User: Which surface does this nanobody cover on the Zona occludens toxin N-terminal domain-containing protein from a Planctomycetota bacterium?

Target: MTERKIKLIFGKRGSGKSYLAAHLLDQYLRYMVFDTLHEYRSGVIFDDKFLLARFWRERYQAQFRLIYRPTKPENEIAYISEMVWLCGDICFLVEEIDNYCTSHRLADSNLSNIIQRGRHKHITLIGVTQRPFGIPRILTSQAKEIYIFRTNEPRDIDYLKSLLGTEIELYLEKLQQYEFLKWEDGSEKITIAKIESGHISERSANKG

Starting nanobody: EVQLVESGGGLVQAGGSLRLSCVASGITIDDHFMAWYRQPPGNERDWVATILFDQTFYADSVKGRFTVSRDNAKNTLYLQMNSLEPEDTATYYCWDLFDNIWGQGTLVTVSS

In silico complex, binder last:
Amino acid sequence: MTERKIKLIFGKRGSGKSYLAAHLLDQYLRYMVFDTLHEYRSGVIFDDKFLLARFWRERYQAQFRLIYRPTKPENEIAYISEMVWLCGDICFLVEEIDNYCTSHRLADSNLSNIIQRGRHKHITLIGVTQRPFGIPRILTSQAKEIYIFRTNEPRDIDYLKSLLGTEIELYLEKLQQYEFLKWEDGSEKITIAKIESGHISERSANKG
Amino acid sequence: EVQLVESGGGLVQAGGSLRLSCVASGITIDDHFMAWYRQPPGNERDWVATILFDQTFYADSVKGRFTVSRDNAKNTLYLQMNSLEPEDTATYYCWDLFDNIWGQGTLVTVSS
């Protein structure tokens, strides 16, 4: 039985969130990146929907690593999500995912379908955002992994405490440069981690 | 001025057939990423079929019974629905994904 996951990365600009996201993507031979921030380079890069569509049509059943850089992301998320849906067996990374998670837009209906039903198509979703408090419960309630870079925003901290427990604030205070918190569904502990030499290394928060 | 207008819906007995049409105006749909979606009463919109260039894709629930096609001369997208079941009852929508434009829908009711 194929396991499919929703993974969330919370971090401000310059935190290292895109570096972590790229590291997670490297585990997949087949992915599509909705790269609104122009931070991803490991893959074939398109910024034209017809050129992307022609390339995708020829290779949608094969292994591919695609990076799409939209000019009108609110209008374009829908057809990229449809391409992902039609593929299945794929990792889909969405930068600034909080911008597209609403029940009122038709474009958001396709992304919402991936969030709610993507496991039946063997789709792994990686959502990246700078604003965790804006992430709807439909997305966070289904997340299997959450990665959290340092933040001092009170609303973000309050949101994280309600989501992951009151101890999260103490862990956030212990983060060093380029470190992040790692939470996994089914684990009793949140760990402090960083990427060293191309892999995630973990340390225990000191309880002294 | 860009419009998609669906037609061809109606009441049909289980086992019957209908052909839905989606006429585009204000744009040419020849190379467009187009889809049919449906919304059953009281439920969310579900994907039915997609066409991109000459490639077609179908939901498992309709595969073998429904056929999507495009007539470039008439700027029209079609959905041929055969062996209709009561579970196919829904409002059917045509969607131009590239322009993110939806039609207003056409109601299909399949009676047992």
């Amino acid at each position: 039985m194929t396991e499919r996951k929703i993974k969330l990365i919370f971090g401000k600009r310059g935190s290292g969130k895109s570096y972590l996201a790229a590291h997670l993507l490297d585990q997949y031979l087949r992915y599509m990146v909705f790269d609104t921030l122009h931070e991803y380079r490991s893959g074939v890069i398109f910024d034209d929907k017809f050129l992307l569509a022609r390339f995708w049509r020829e290779r949608y059943q094969a292994q591919f690593r695609l990076i799409y850089r939209p000019t009108k992301p609110e209008n374009e998320i829908a057809y990229i999500s449809e391409m992902v849906w039609l593929c299945g067996d794929i990792c889909f990374l969405v930068e600034e995912i909080d911008n597209y998670c609403t029940s009122h837009r038709l474009a958001d209906s396709n992304l919402s379908n991936i969030i709610q039903r993507g496991r039946h198509k063997h789709i792994t979703l990686i959502g990246v955002t700078q604003r965790p408090f804006g992430i709807p419960r439909i997305l966070t309630s289904q997340a299997k992994e959450i990665y959290i870079f340092r933040t001092n925003e009170p609303r973000d901290i309050d949101y994280l405490k309600s989501l992951l427990g009151t101890e999260i604030e103490l862990y956030l205070e212990k983060l060093q440069q380029y470190e992040f918190l790692k939470w996994e569904d089914g684990s009793e502990k949140i760990t402090i981690a960083k990427i060293e030499s191309g892999h995630i290394s973990e340390r225990s928060a000191n309880k002294g | 001025e860009v419009q998609l207008v669906e037609s061809g819906g109606g009441l049909v007995q289980a086992g019957g057939s209908l052909r839905l049409s989606c006429v585009a105006s204000g744009i040419t749909i020849d190379d467009h990423f187009m889809a049919w979606y449906r919304q059953p009463p009281g439920n969310e919109r579900d994907w039915v079929a997609t066409i991109l260039f000459d490639q077609t894709f179908y939901a498992d629930s309709v595969k073998g019974r429904f056929t999507v096609s495009r007539d470039n001369a008439k700027n029209t997208l079609y959905l041929q629905m055969n062996s209709l079941e009561p579970e196919d009852t829904a409002t059917y929508y045509c969607w131009d994904l590239f322009d993110n434009i939806w039609g207003q829908g056409t109601l299909v009711t399949v009676s047992s």

Expert: A mostly helical patch, where the target's F50, W56, Y79, W85 and L86 lie among charged residues such as K49, R57, E82 and R117. Numbering is sequential along each chain, with no antibody scheme. All structures and outcomes here are computed, and none is confirmed by experiment.

User: The first mutant combines D31E and F98W. In CDR1, D31 grazes the target's F50 and R54; in CDR3, F98 lies against its K49, F50, A53 and Y79. Is this a weaker or stronger partner?

Expert: Stronger, the prediction says, so it becomes the current lead. W98 keeps those neighbors, while E31 makes no lasting contact. The backbone hydrogen bond to target K49 goes, as do polar links from binder E44, Q55 and D99. The larger ring may cover the patch better, but neither edit is isolated.

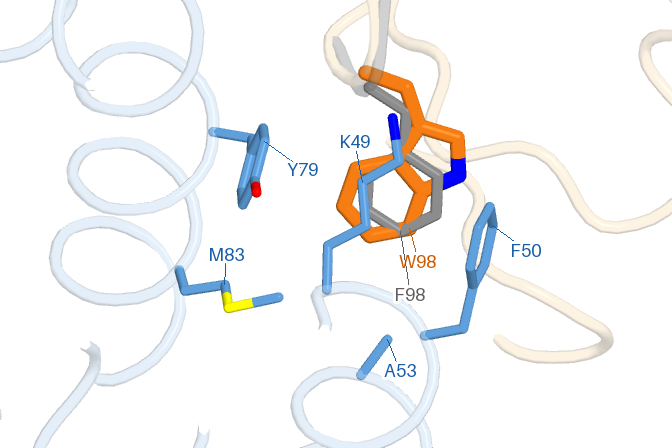
F98W beside target K49, F50, A53 and Y79, with the old side chain gray, the new one orange and target residues blue. Throughout, dashed lines are the polar contacts of just the one model drawn; some don't hold up in repeat predictions, and the text doesn't count them.

User: In CDR2, F53 touches the target's A53, R54 and R57, and F57 its W56, Y60 and L86. Would F53L with F57W bind less well than the current lead?

Expert: Yes, less well in the prediction. W57 adds a hydrogen bond to target Y60 and E31 gains a salt bridge to target R54, but L53 leaves target A53. Lost packing may outweigh the polar gains, or tryptophan may fit poorly.

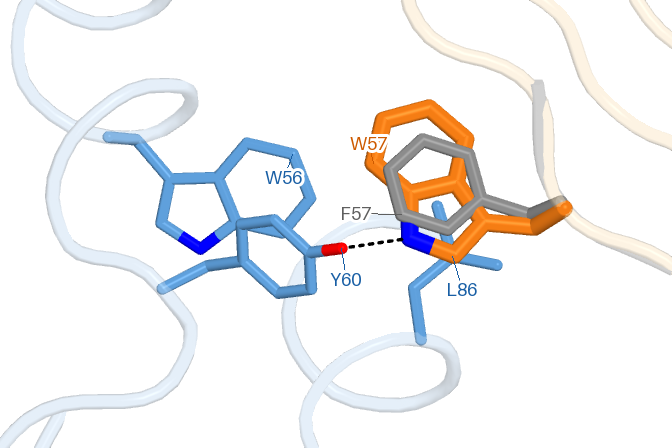
F57W with target W56, Y60 and L86.

User: L97 in CDR3 rests on the target's Y79 and E82. Does L97G give better affinity?

Expert: Yes, better predicted affinity, and it joins the current lead. G97 only brushes the target's N75 and Y79, but binder W95 now reaches Y79 and E82, and binder E44 regains its salt bridge to target R117. Removing the leucine probably lets the tryptophan settle in.

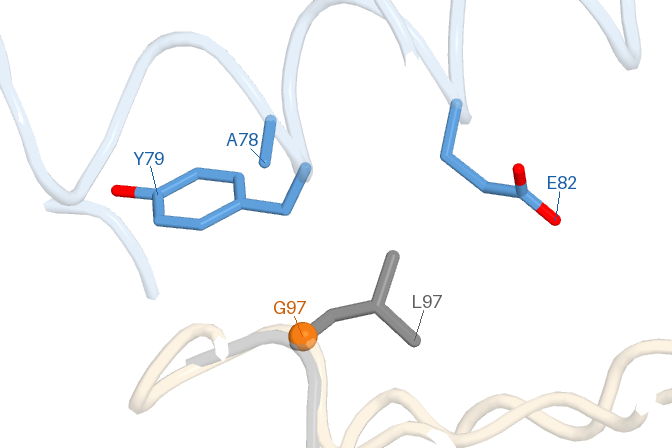
L97G near target A78, Y79 and E82.

User: Q55 in CDR2 leans on target R57, and W98 covers target K49, F50, A53 and Y79. Do Q55E and W98Y make a weaker or stronger partner?

Expert: Much weaker, by prediction. E55 hydrogen-bonds to target Y60 and Y98 recovers the backbone bond to K49, but the ring no longer packs against K49 or A53. Reduced coverage could explain it, though the glutamate may also contribute.

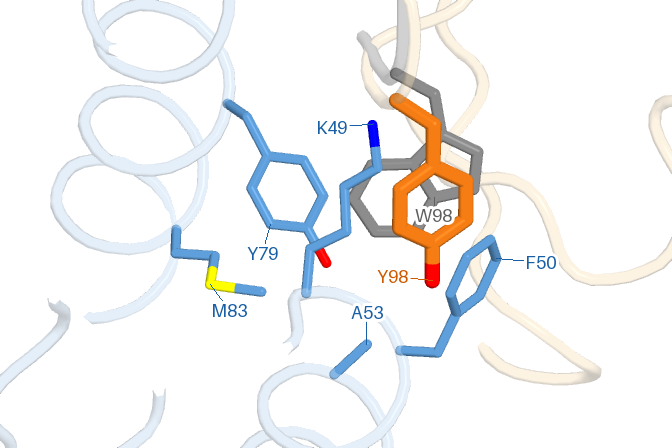
W98Y among target K49, F50, A53 and Y79.

User: Would Q55L alone, changing that same neighbor of target R57, bind less well?

Expert: No, it is expected to bind about as well, and the current lead stays. L55 touches the target's R57 and Y60, while binder F33 loses target L86 and E44 loses its salt bridge. These changes may cancel.

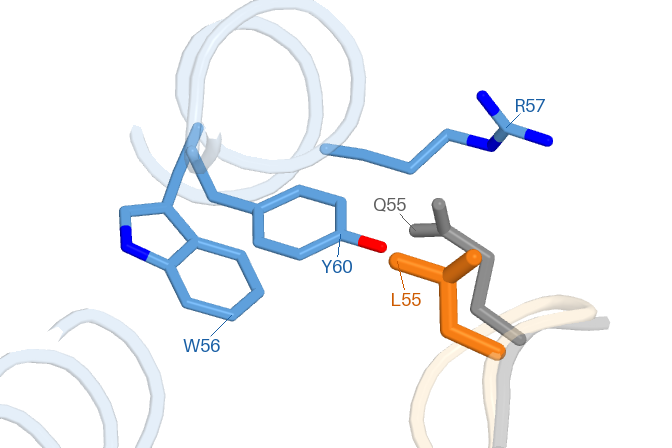
Q55L beside target W56, R57 and Y60.

User: L52 in CDR2 contacts target W56, and F57 contacts target W56, Y60 and L86. Does L52M with F57E improve affinity?

Expert: No, predicted affinity is far poorer, and no reliable complex emerges. Putting a charge where a ring meets nonpolar surface is a plausible cause, but the methionine's share is unknown.

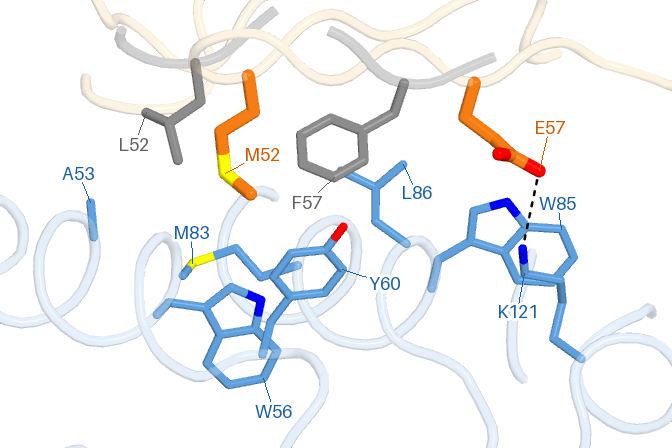
F57E and L52M near target W56, Y60 and L86.

User: D99 in CDR3 has no stable target contact in the current lead. Is the D99N mutant weaker or stronger?

Expert: Apparently neither, as modelled, so it is not kept. N99 also stays clear of the target, suggesting this charge matters little.

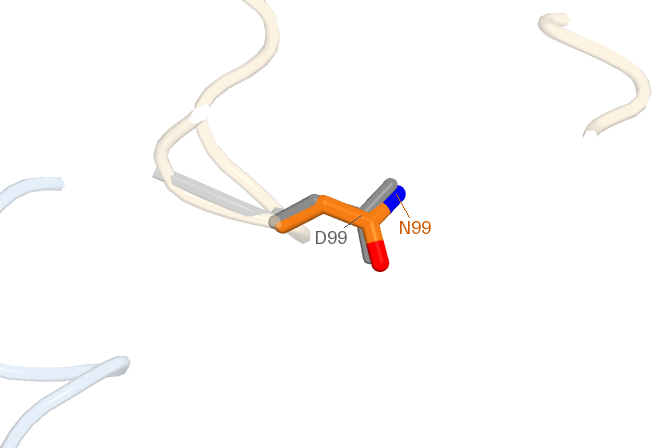
D99N, with no target residue near enough to draw.

User: Q55 meets target R57, and W95 in CDR3 spans target A78, Y79 and E82. Would Q55I with W95F bind less well?

Expert: Yes, far less well in the prediction, with no trustworthy binding position. Since position 55 tolerates leucine, suspicion falls on the smaller ring at 95, although isoleucine branches differently and could hurt too.

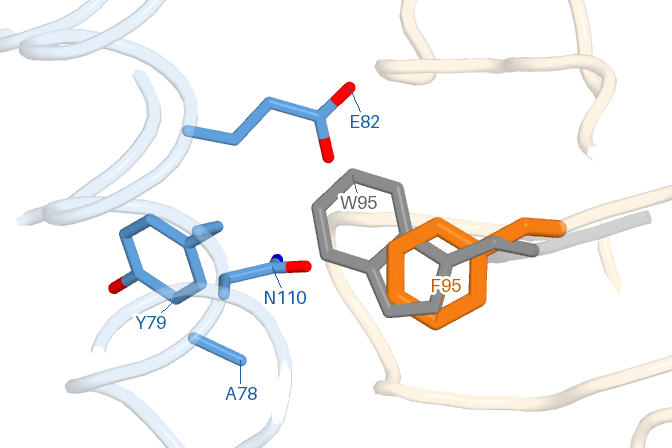
W95F with target A78, Y79, E82 and N110.

User: F53 lies on the target's A53, R54 and R57, while G97 skims its N75 and Y79. Do F53D and G97M give better affinity?

Expert: No, computed affinity is much poorer, and the binder's placement is uncertain. Aspartate might seem suited to arginines, but it gives up the ring's packing surface. Methionine may also crowd W95.

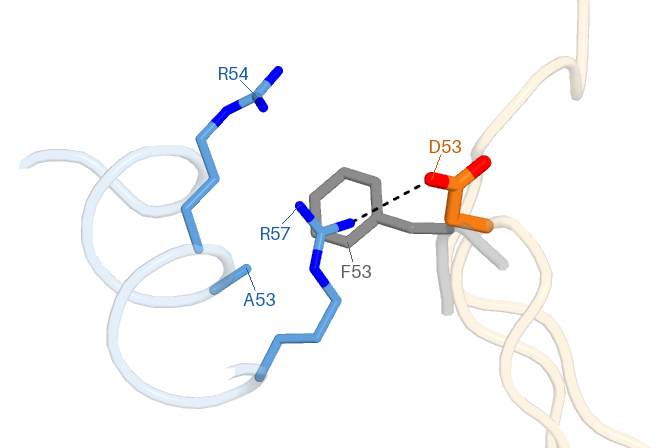
F53D facing target A53, R54 and R57.

User: H32 in CDR1 now holds no regular target contact, and Q55 still touches target R57. Is H32S with Q55L a weaker or stronger partner?

Expert: Stronger, as modelled, and both edits enter the current lead. L55 meets target R57 and Y60, and W98 regains the backbone bond to target K49. Q55L alone makes little difference, which points to H32S or the pairing. S32 has no stable contact, so any effect is presumably indirect.

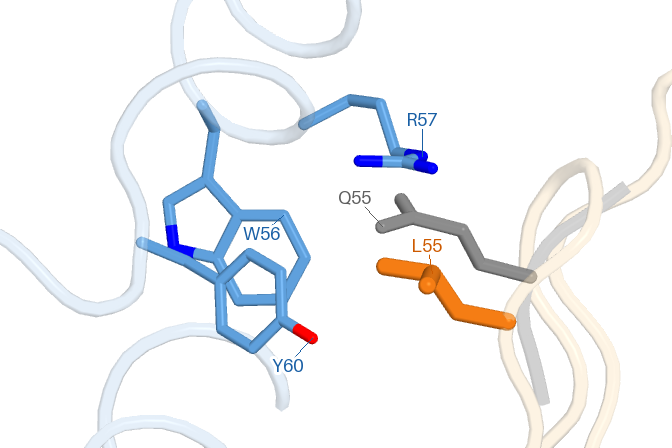
Q55L against target W56, R57 and Y60.

User: F33 in CDR1 sits on target Y79, E82 and M83, and N100 in CDR3 on target A78. Would F33V with N100E bind less well?

Expert: Yes, far less well, the prediction indicates. E100 keeps A78, but V33 retains only Y79. Binder W47 loses its hydrogen bond to target E82, W95 loses Y79, and W98 loses A53. Valine may leave a gap that loosens its neighbors, though the added charge could also matter.

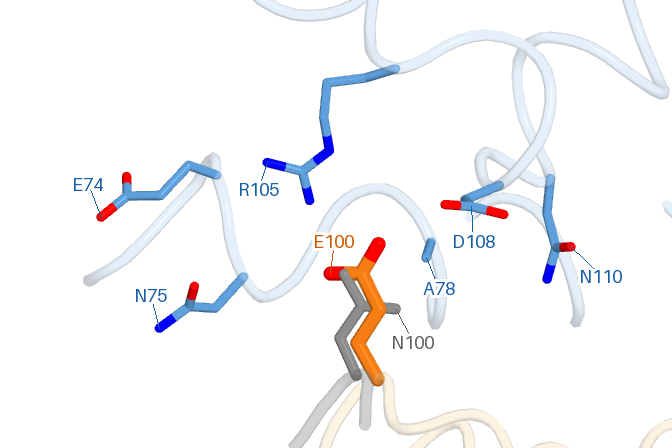
N100E near target E74, N75, A78 and D108.

User: D54 in CDR2 forms a salt bridge with target R57, and W95 covers target A78, Y79 and E82. Does D54G with W95G improve affinity?

Expert: No, expected affinity drops sharply, and no dependable arrangement is found. The edits remove both a charge pair and a broad ring, and either loss could be responsible.

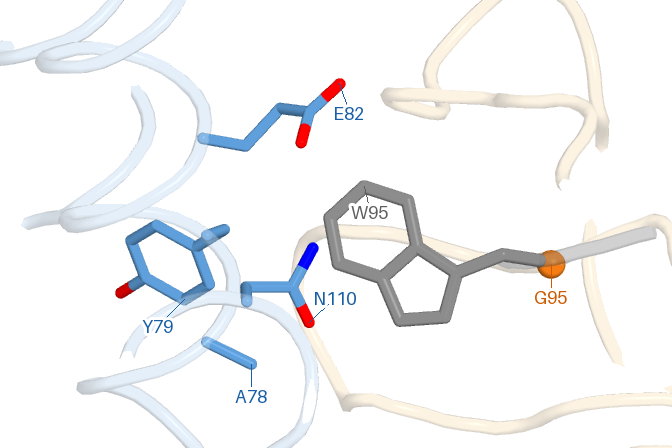
W95G laid onto the earlier design's pose, with target A78, Y79, E82 and N110.

User: With only W95T, replacing that ring over target A78, Y79 and E82, is the mutant weaker or stronger?

Expert: Much weaker, as computed. T95 makes no persistent contact, binder Y37 and W47 lose their hydrogen bonds to target E82, and W47 leaves target W85. This isolates W95, which seems to steady the neighboring framework contacts as well as making its own.

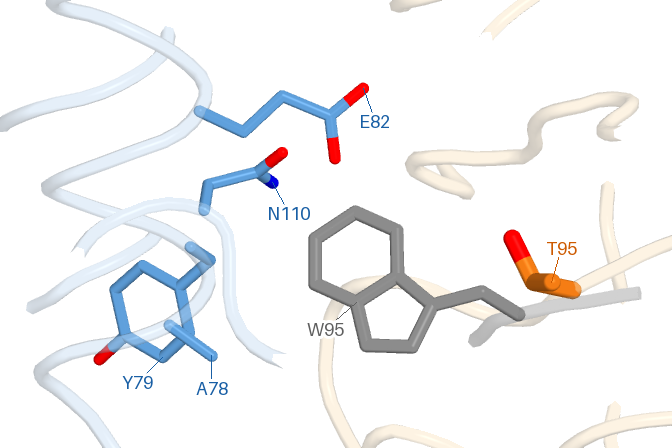
W95T beside target A78, Y79, E82 and N110.

User: L55 touches target R57 and Y60, and F57 touches target W56, Y60 and L86. Would L55E with F57S bind less well?

Expert: Yes, it is predicted to bind far less well, without a credible docked structure. Both positions turn polar, probably leaving the target's aromatic patch poorly covered.

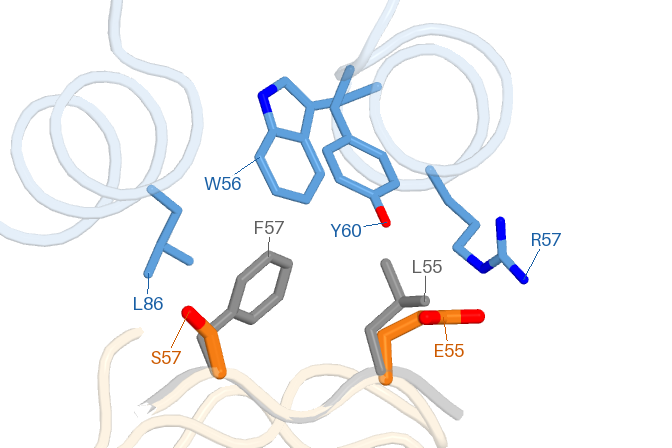
F57S and L55E laid onto the earlier design's pose, with target W56, R57, Y60 and L86.

User: G97 just grazes target Y79. Does G97N give better affinity?

Expert: No, far poorer predicted affinity. N97 reaches target E82, but W95 loses Y79 and E82, and W98 loses its backbone bond to K49. Like leucine, asparagine seems to take space that W95 uses better.

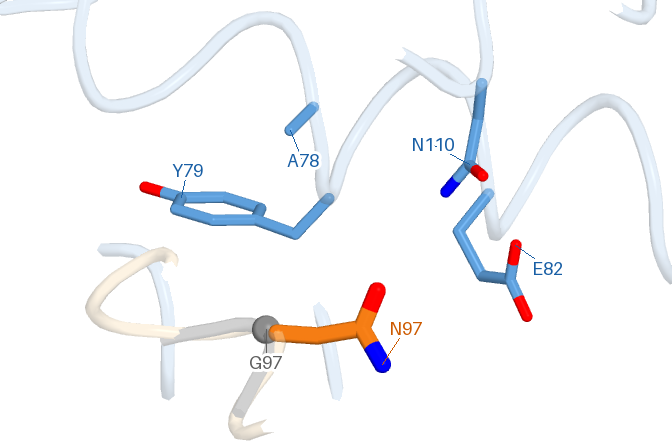
G97N near target A78, Y79, E82 and N110.

User: Which design comes out best overall?

Expert: The one carrying D31E, H32S, Q55L, L97G and F98W. It is predicted to bind far better than the start, with a confidently modelled interface.

Its sequence: EVQLVESGGGLVQAGGSLRLSCVASGITIDESFMAWYRQPPGNERDWVATILFDLTFYADSVKGRFTVSRDNAKNTLYLQMNSLEPEDTATYYCWDGWDNIWGQGTLVTVSS

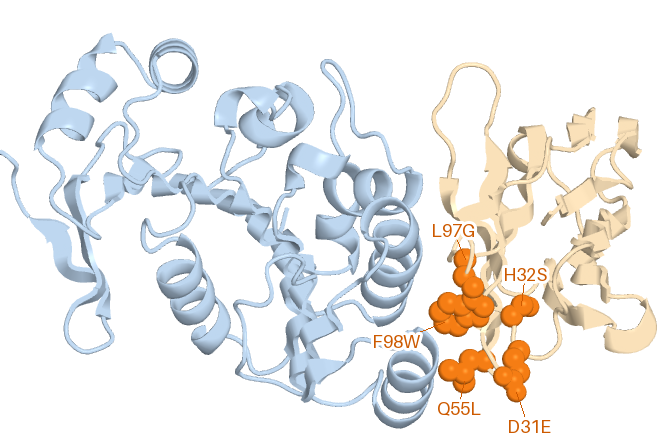
The final complex, with the target pale blue, the binder pale orange and side chains that differ from the start as orange spheres.

User: What does this target want from a binder?

Expert: The predictions favor broad aromatic coverage. The clearest case is tryptophan at 95, over target A78, Y79 and E82, with glycine at 97 leaving it room. Paired edits give less certain support to tryptophan at 98 over target K49, F50, A53 and Y79, and to phenylalanines at 33, 53 and 57, facing target Y79, A53 and W56 respectively. Position 55 accepts leucine or glutamine.

The best design also hydrogen-bonds to target E82 through Y37, W47 and T50, and pairs D46 with target R117 and D54 with target R57, though none of these is tested alone. The predictions argue against shrinking W95, adding a side chain at 97, or trading the interface rings for small or acidic residues.